# An antibody Fv against a helical site on an ant COX assembly protein

A helical surface that mixes positive, negative and nonpolar side chains poses a problem of placement: a binder must cover the nonpolar groups without burying neighbouring charges unpaired. The COX assembly mitochondrial protein of ants (Formicidae) presents such a site. All structures and outcomes described here are computed, and none has been measured experimentally.

Target sequence: MKRFVLVYIFTVISGDPNDRSLRKVEKDVLIPKLMREITRAEKCANEVNDFNECCVNFGLRMIIKCRKENAQMKTCMEKWYYNDDFIKECTEQYLNERSEYRRTGIPKKGRNKRLETSL

Starting Fv: VH: QVQLQQSGTELMRPGASVKISCKAFGYISALDEMNWMKQRPGQGLDWIGYIQFVGGETTNNRKFKGKATLTVDRSSSTAYMELSSLTSEDSAVYYCARKLGGRGGLEYWGQGTLVTVSA VL: DIVLTQSPTYLAVSLGQRATISCRASESLEDYDVNFLHWYQQKPGQPPKLLIYRASNLDSGIPARFSGSGSRTDFTLTINPVETDDVATYYCQQNPDDTVTFGSGTKLEIK

The two are predicted to dock like this:
């Protein structure tokens, strides 16, 4: 599967780079989105891989045949969604990326492109 | 089944203070907020403020500054609201309600605590 | 503060028909294409219950006959078909910023 370079739809272009406050959309949408991306790619990579392999094996029948793999993946992702240390790390990562963007005007996805392609 | 349990009815005299508890069950995310609302008989809902479970930061409705003080005990997953200098205008049902960080609405509500202030 | 104006204040609807409740905000509730408007049902002696979050998302366990629509300043809660269990007061609520306000409520009655 190709790793898409996500165009980072930034939500806070102007503002103080040192401001650490969060808007509701950041709390309710953007940080949860970041958390899902990291859990799928890193924390639950094995469970995601097992589900993807099952989907390849069964094609359109995956909805029926891959229920256990889907449940295992969902359970893993839910575990990390409620992990306080993980939430804190993702919140800090979000704030640091926002701060750098406010300082430089360069989205993280653009700055980290070389690192993403080495995967 | 029960997600928020509030303390029981309070019969108070003018000038006193009362502290209402709201115990949360289940996982609590660092993105969650505990909100407090006032509802007089037959009337709508007045928002008092919210407090973050992690870190204890508060945001209060200006209307209730000096009247209501919000605190949290993370170890017992319990939020508190203290109403000071009670008058008959403070006679109402008070609700706690938990905003989930990934949603934005007030997902879980306590059963309400009736406070009656009479001379 | 953002004012939420609900209409109508009282609504009588025949069993099996459609009920439509409006909520108008004094300022846009939209941030990054997300509308921070939520709908609640409250029956006498009970706490409010969340129906719809962020304008159009049905909360878990809520019947599909409830739906929400609208954006920015104009929002609608639709109940179709209305059942006897739907007799209640309905509130909209906003929170795109740090403050929270509720609409004044719409009381739904059968017939």
């Amino acid at each position: 599967m190709k790793r898409f370079v996500l165009v980072y739809i930034f939500t806070v272009i102007s503002g103080d780079p040192n401001d650490r406050s969060l808007r509701k959309v950041e709390k309710d949408v953007l940080i949860p989105k970041l958390m899902r991306e990291i859990t799928r790619a890193e924390k639950c990579a094995n469970e995601v891989n097992d589900f993807n392999e099952c989907c390849v094996n069964f094609g359109l029948r995956m909805i029926i045949k891959c229920r256990k793999e889907n449940a295992q993946m969902k359970t893993c992702m839910e575990k990390w969604y409620y992990n306080d240390d993980f939430i804190k790390e993702c919140t800090e990562q979000y704030l640091n990326e926002r701060s750098e963007y406010r300082r430089t005007g360069i989205p993280k996805k653009g700055r980290n492109k070389r690192l993403e392609t080495s995967l | 089944q029960v997600q928020l349990q509030q303390s029981g009815t309070e019969l108070m005299r003018p000038g006193a203070s009362v502290k209402i508890s709201c115990k949360a069950f289940g996982y609590i995310s660092a993105l969650d907020e505990m909100n407090w609302m006032k509802q007089r008989p037959g009337q709508g809902l007045d928002w008092i403020g919210y407090i973050q479970f992690v870190g204890g930061e508060t945001t209060n409705n200006r209307k209730f500054k000096g009247k209501a003080t919000l605190t949290v005990d993370r170890s017992s997953s319990t939020a508190y609201m203290e109403l000071s200098s009670l008058t008959s205008e403070d006679s109402a049902v008070y609700y706690c309600a938990r905003k989930l960080g990934g949603r934005g609405g007030l997902e879980y509500w306590g059963q309400g605590t009736l406070v009656t202030v009479s001379a | 503060d953002i004012v939420l104006t609900q209409s109508p204040t009282y609504l009588a609807v025949s069993l099996g028909q459609r009920a439509t409740i409006s909520c108008r905000a004094s300022e846009s509730l939209e941030d990054y294409d997300v509308n921070f408007l939520h709908w609640y049902q409250q029956k006498p002696g009970q706490p409010p219950k969340l129906l719809i979050y962020r304008a159009s998302n049905l909360d878990s366990g809520i019947p599909a006959r409830f739906s929400g629509s609208g954006s920015r300043t104009d929002f609608t809660l639709t109940i179709n078909p209305v059942e006897t269990d739907d007799v209640a007061t309905y509130y909209c609520q906003q929170n795109p910023d740090d403050t929270v306000t509720f609409g004044s409520g719409t009381k739904l009655e059968i017939k």

Numbering is sequential along each chain and follows no antibody scheme. Binder residues are marked HC (heavy chain) or LC (light chain), and unmarked residues are the target's. Each variant is made from the baseline, the best design up to that point.

In the starting model, the light chain covers Val25, Val29 and Leu30 and forms a salt bridge with Arg23. The heavy chain pairs with Lys24, Lys27 and Asp28, and also reaches a second stretch running from Tyr81 to Ile87.

## CDR-H1 and the centre of the site

The first variant is HC Leu31→Arg/Gly104→Ser. The leucine, in CDR-H1, rests against Ile87, while the glycine, in CDR-H3, only grazes Asp28. The pair seems to enhance predicted affinity and enters the baseline. HC Arg31 lies against both Tyr81 and Ile87, and HC Ser104 hydrogen-bonds to Asp28. A longer side chain and a small hydroxyl donor plausibly outweigh the lost links from HC Glu33 and HC Tyr50 to the target's lysines, although neither mutation is tested alone.

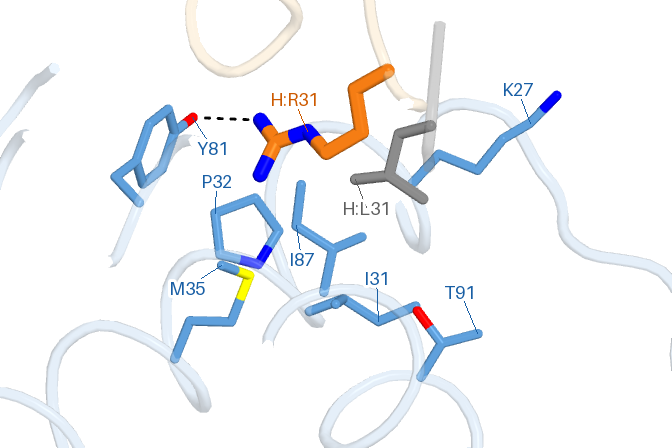
HC Leu31→Arg, with the old side chain in gray, the new one in orange, and target residues including Met35, Tyr81 and Ile87 in blue. The close-ups each come from a single predicted structure, whose polar contacts are dashed; the description keeps to bonds found in a majority of the models.

HC Ala30→Tyr is next combined with LC Asp33→Met/Phe36→Met/Asn95→Leu. The alanine's backbone bonds to Asp84, the aspartate has no stable partner, the phenylalanine covers Lys24 and Val25, and the asparagine skims Lys24. For this variant, the computed affinity declines, and the baseline stands. HC Tyr30 settles against Asp84, Ile87 and Lys88, but LC Met36 hardly reaches the target. Losing the light chain's aromatic ring may cost more than the tyrosine adds.

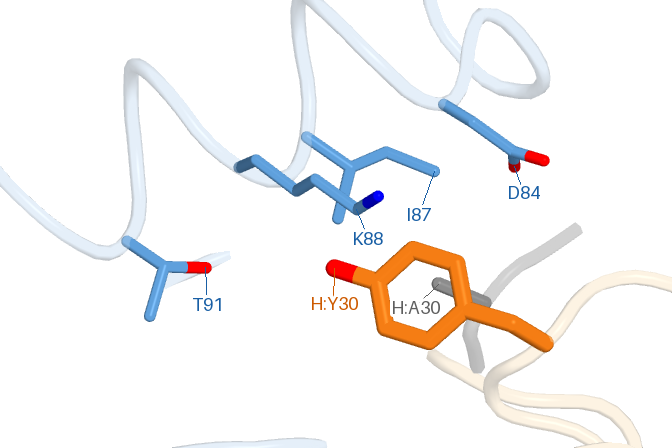
HC Ala30→Tyr beside target Asp84, Ile87 and Lys88.

Another variant joins HC Ala30→Ile/Lys99→Gln to LC Tyr32→Glu/Asn95→Asp. The alanine and asparagine sit as before, HC Lys99 pairs with Asp28 but lies near the like-charged Lys24, and LC Tyr32 now leans on Tyr8. This variant is predicted to bind the target better and becomes the baseline. HC Ile30 keeps the backbone bond and adds packing against Asp84, Ile87 and Lys88, while HC Gln99 hydrogen-bonds to Lys24 and Asp28. LC Glu32 forms a salt bridge with Arg23, as LC Asp95 does with Lys24. Better charge matching is a likely contributor, since an amide can serve acid and base alike without repelling either, but the effects cannot be separated.

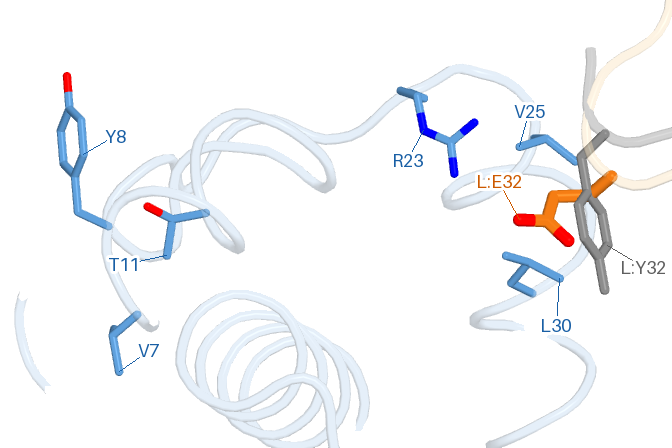
LC Tyr32→Glu near target Tyr8, Arg23, Val25 and Leu30.

## The light-chain edge

LC Arg54→Lys/Pro96→Ile alters a CDR-L2 arginine lying across Val29 and a CDR-L3 proline at the fringe of Lys24. The net result is poorer predicted binding, so neither is kept. LC Lys54 makes only glancing contact with Val29, LC Ile96 gains nothing, and LC Phe36 loses its packing against Asp28. As the charge is conserved, arginine's broad, flat end may be what suits this position.

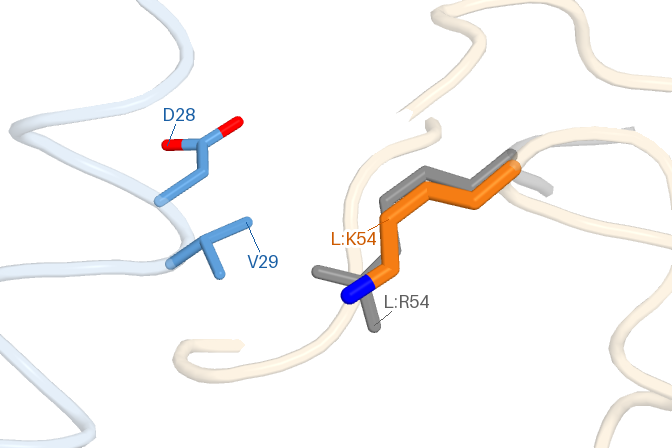
LC Arg54→Lys beside target Asp28 and Val29.

LC Asp31→Phe/Pro96→Tyr replaces the same proline and a CDR-L1 aspartate that pairs with Arg23 and touches Val25. The mutations seem to diminish modelled affinity and are dropped. The pose shifts, with LC Phe31 meeting Phe4, Val7, Val25, Val29 and Leu30, and LC Tyr96 meeting Arg3 and Val25. This added packing apparently fails to repay the lost salt bridges to Arg23 and the broken bond between HC Ser104 and Asp28.

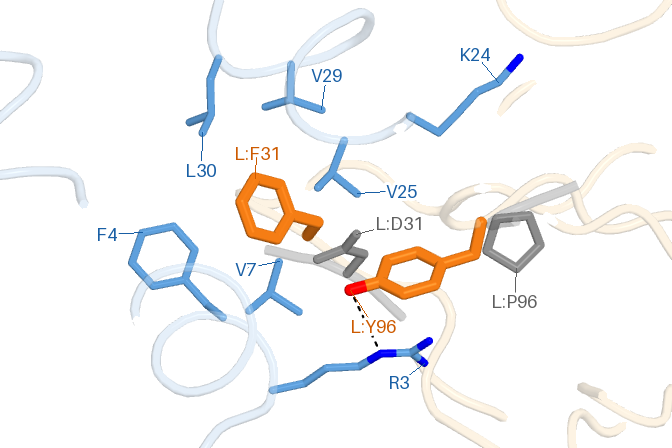
LC Asp31→Phe/Pro96→Tyr among target Arg3, Phe4, Val25 and Val29.

HC Tyr50→Phe with LC Glu32→Ser changes a CDR-H2 tyrosine that brushes Lys27 and the glutamate contacting Arg23 and Val25. For this variant, predicted affinity holds steady, and the baseline is retained. HC Phe50 has no lasting contact, and LC Ser32 scarcely reaches Arg23 or Val25. The glutamate's salt bridge therefore looks dispensable, perhaps because LC Asp31 still serves Arg23.

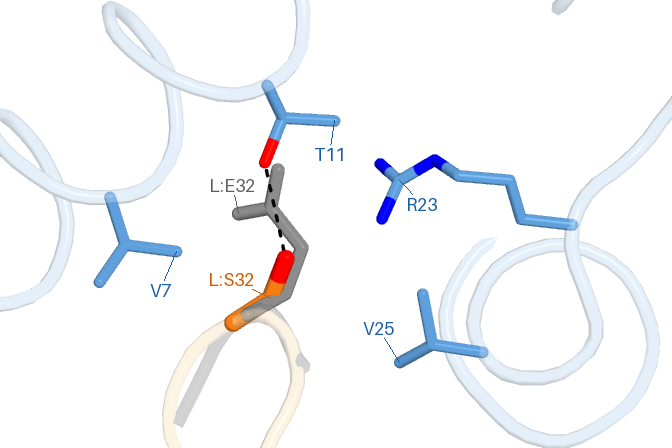
LC Glu32→Ser near target Arg23 and Val25, with the old binder superposed on the new pose.

## CDR-H3 and its neighbours

HC Ser104→Tyr and LC Phe36→Tyr both concern Asp28, which accepts the serine's hydrogen bond and, with Lys24 and Val25, supports the phenylalanine. The variant is predicted to bind the target far worse and is set aside. It yields no reliable pose, so its contacts are unknown. Crowding around Asp28 is a reasonable guess, as both side chains grow.

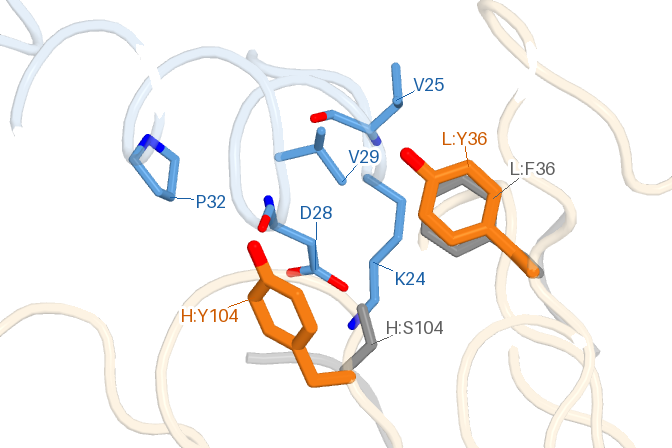
HC Ser104→Tyr and LC Phe36→Tyr, superposed on the baseline pose near target Lys24, Val25 and Asp28.

HC Ser29→Gly/Arg103→Lys involves marginal contacts, the CDR-H1 serine's with Asp84 and Ile87 and the CDR-H3 arginine's with Asp28. On balance, computed binding is unaffected, and the baseline stays. HC Gly29 still grazes Asp84, as HC Lys103 does Asp28, suggesting that little depends on either side chain in this setting.

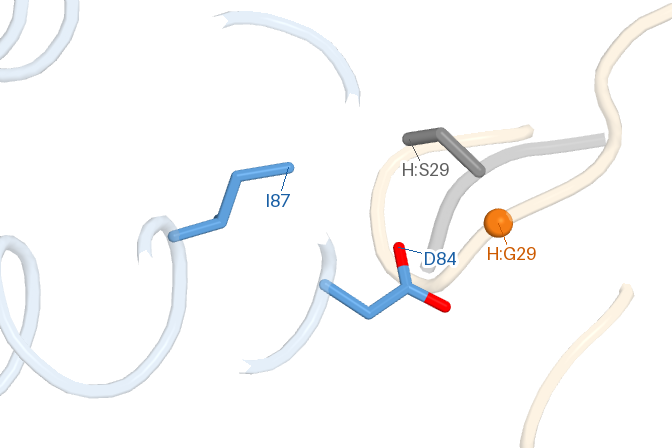
HC Ser29→Gly beside target Asp84 and Ile87.

HC Gly102→Phe/Ser104→Tyr is combined with LC Asp31→Trp. The glycine's backbone bonds to Tyr81, the serine bonds to Asp28, and the aspartate pairs with Arg23. Together the mutations seem to diminish predicted affinity sharply, and none is adopted. The complex cannot be placed with confidence, but exchanging small polar partners of Asp28 and Arg23 for bulky rings is a plausible cause.

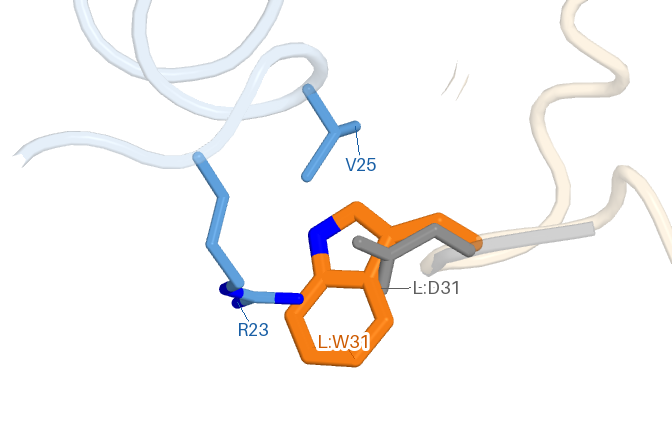
LC Asp31→Trp, superposed on the baseline pose beside target Arg23 and Val25.

HC Gly101→Glu/Gly102→Phe adds side chains to adjacent glycines, the first just touching Tyr81 and the second bonded to it through the backbone. The variant is expected to bind the target about as well, leaving the baseline in place. HC Glu101 rests on Tyr82 and HC Phe102 on Pro32, Met35 and Tyr81, perhaps offsetting lost hydrogen bonds to Tyr81 and Asp84. The phenylalanine can thus be accommodated, which points to its companions as the likelier burden in the preceding variant.

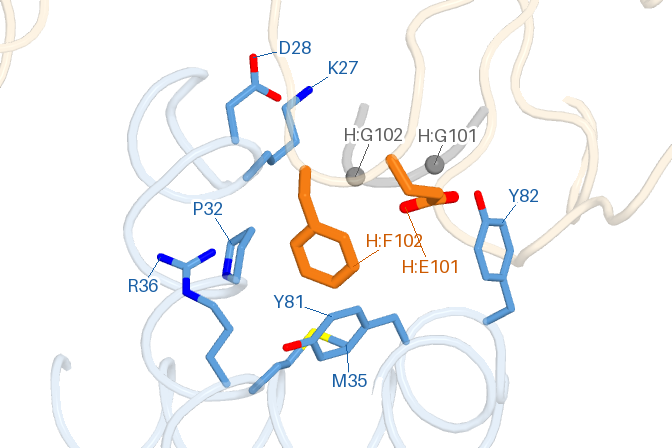
HC Gly101→Glu/Gly102→Phe near target Pro32, Met35, Tyr81 and Tyr82.

## Around the target stretch from Arg23 to Val29

HC Glu33→Ile/Gln99→Tyr accompanies LC Glu32→Ala/Val34→Pro. HC Glu33 pairs with Lys27, HC Gln99 links Lys24 and Asp28, LC Glu32 pairs with Arg23, and LC Val34 covers Val25 and Val29. For this variant, modelled affinity declines steeply, and the baseline is unchanged. No dependable pose emerges. Several target charges may be left without partners, and proline could also distort CDR-L1.

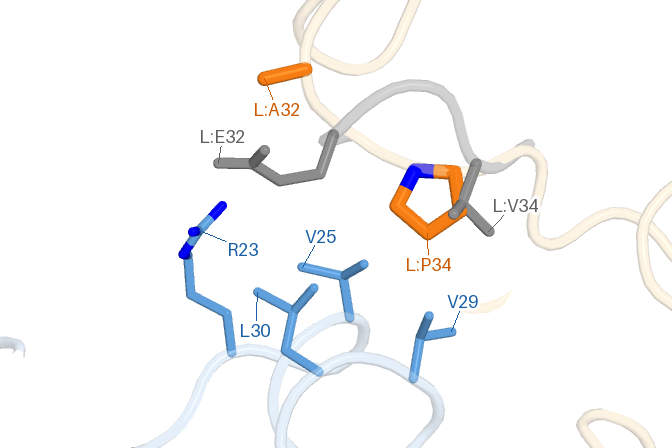
LC Glu32→Ala/Val34→Pro, superposed on the baseline pose near target Arg23, Val25 and Val29.

HC Arg31→Val is joined by LC Asp31→Phe/Arg54→Lys/Asp95→Ala. HC Arg31 lies against Met35 and Ile87 and bonds to the Tyr81 backbone, while the light-chain residues engage Arg23, Val29 and Lys24, respectively. The overall result is much poorer predicted binding, and the set is discarded. The geometry is too uncertain to assign a cause, though losing acids opposite Arg23 and Lys24 probably contributes.

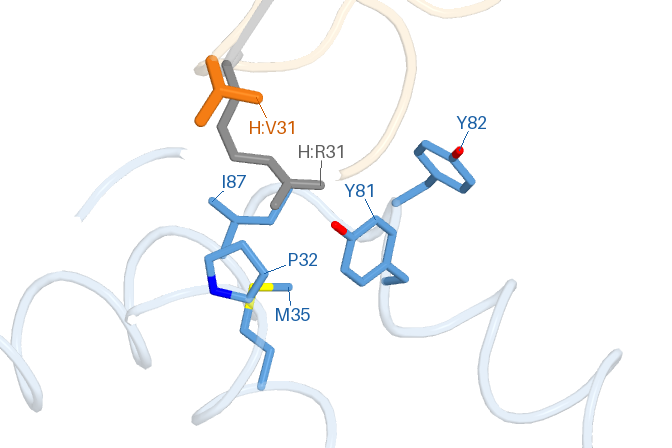
HC Arg31→Val, superposed on the baseline pose near target Met35, Tyr81 and Ile87.

HC Gly102→Ser/Ser104→Met with LC Arg54→Tyr changes the residues that meet Tyr81, Asp28 and Val29, respectively. These mutations seem to diminish computed affinity and are not retained. HC Ser102 touches Pro32 and LC Tyr54 still covers Val29, but HC Met104 finds no stable partner. Loss of the serine's bond to Asp28 may be responsible, along with lost polar links to Lys27, Tyr81 and Asp84.

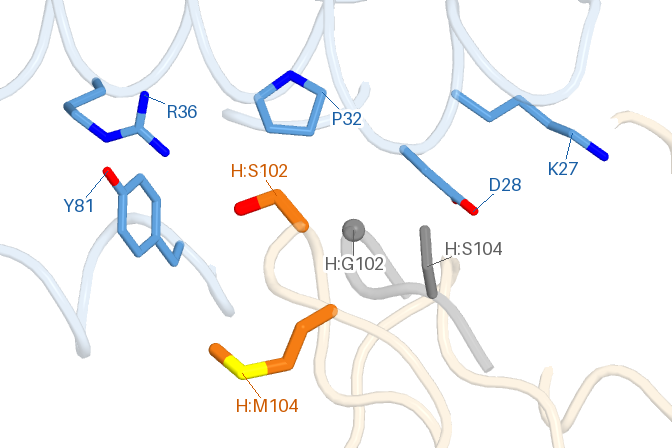
HC Gly102→Ser/Ser104→Met near target Asp28, Pro32 and Tyr81.

LC Asp31→Ser/Glu32→Lys replaces the adjacent CDR-L1 acids that pair with Arg23 and rest on Val25. For this variant, predicted affinity falls greatly, and the baseline stands. There is no trustworthy pose to inspect. Because serine is tolerated at LC position 32, the likelier causes are the loss of LC Asp31, a new positive charge facing Arg23, or both.

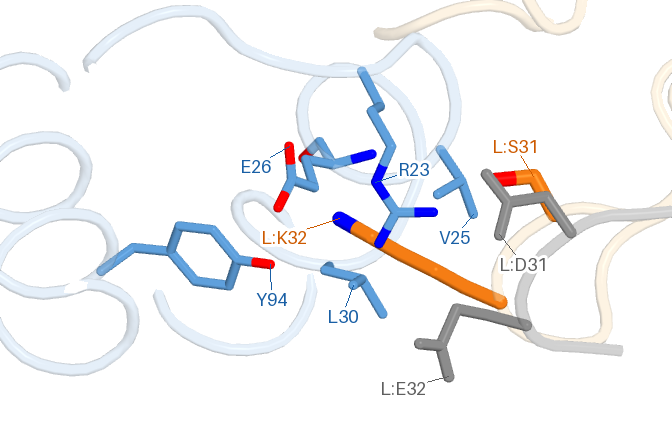
LC Asp31→Ser/Glu32→Lys, superposed on the baseline pose near target Arg23, Val25 and Glu26.

HC Arg103→Asn with LC Phe36→Trp alters a faint contact with Asp28 and the ring covering Lys24, Val25 and Asp28. The variant is modelled to bind the target far worse and is not carried forward. Its placement is unresolved. The arginine contributes little contact, so the larger indole is the likelier cause, though it is not tested alone.

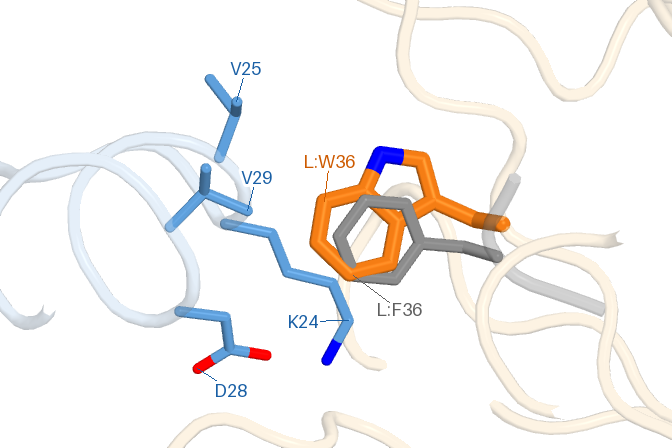
LC Phe36→Trp beside target Lys24, Val25, Asp28 and Val29.

## The surface around target Tyr82 and Asp84

HC Val54→Lys/Leu100→Val and LC Asp59→Glu fall in CDR-H2, CDR-H3 and CDR-L2, at positions without persistent target contact. The net result is improved predicted binding, and this variant becomes the baseline. HC Lys54 forms a salt bridge with Asp84, HC Val100 meets Tyr82, and HC Arg103 gains a hydrogen bond to Tyr82. LC Glu59 still has no stable partner, so the gain plausibly comes from the wider heavy-chain footprint.

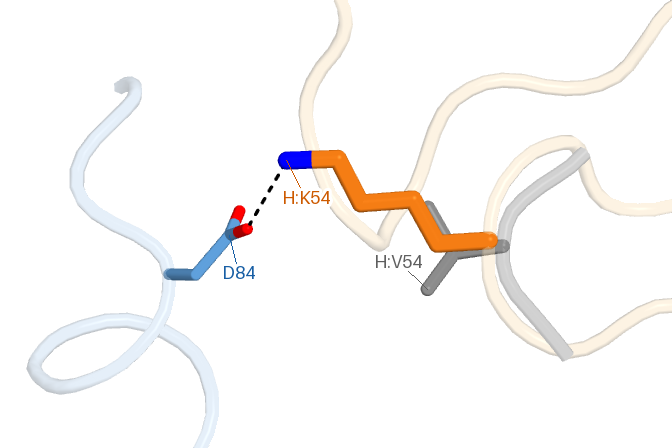
HC Val54→Lys beside target Asp84.

HC Tyr27→Phe/Ser29→Tyr/Gly101→Asp/Ser104→Arg spans CDR-H1 and CDR-H3. HC Tyr27 lies against Tyr82 and bonds to its backbone and to Asp84, HC Ser29 and HC Gly101 skim the same region, and HC Ser104 bonds to Asp28. The combination seems to diminish predicted affinity severely and is rejected. No credible pose results, but removing the bonding hydroxyls of HC Tyr27 and HC Ser104 while adding bulk could explain the decline.

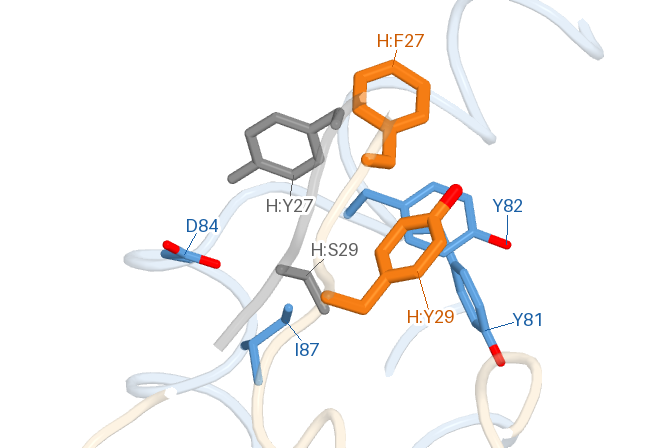
HC Tyr27→Phe/Ser29→Tyr, superposed on the baseline pose near target Tyr81, Tyr82, Asp84 and Ile87.

## The interface as a whole

The best design carries HC Ala30→Ile/Leu31→Arg/Val54→Lys/Lys99→Gln/Leu100→Val/Gly104→Ser and LC Tyr32→Glu/Asp59→Glu/Asn95→Asp. It is predicted to bind far better than the starting Fv, with moderate confidence in the modelled interface.

Final Fv: VH: QVQLQQSGTELMRPGASVKISCKAFGYISIRDEMNWMKQRPGQGLDWIGYIQFKGGETTNNRKFKGKATLTVDRSSSTAYMELSSLTSEDSAVYYCARQVGGRSGLEYWGQGTLVTVSA VL: DIVLTQSPTYLAVSLGQRATISCRASESLEDEDVNFLHWYQQKPGQPPKLLIYRASNLESGIPARFSGSGSRTDFTLTINPVETDDVATYYCQQDPDDTVTFGSGTKLEIK

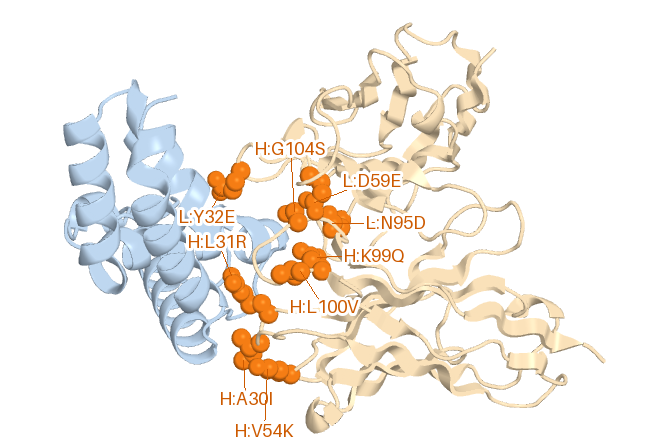
The whole final complex, with the target in pale blue, the binder in pale orange and side chains that differ from the start as orange spheres.

Because the mutations come in groups, preferences at single positions remain inferences. The predictions favor acids facing Arg23, Lys24 and Lys27, supplied by LC Asp31, LC Asp95, LC Asp98 and HC Glu33, with LC Glu32 apparently optional. At Asp28 they favor neutral hydrogen-bond donors, namely HC Gln99 and the small HC Ser104. Val25 and Val29 are best covered by the nonpolar LC Val34 and LC Phe36 and the long LC Arg54.

On the second stretch, they favor packing from HC Ile30, HC Arg31 and HC Val100, a hydrogen-bonding ring at HC Tyr27, and a positive HC Lys54 opposite Asp84. HC positions 50, 101 and 102 appear more permissive.

The predictions disfavor bulk at HC position 104, replacement of LC Phe36 even by another aromatic residue, and leaving the target's basic patch short of acidic partners, even in exchange for more hydrophobic contact.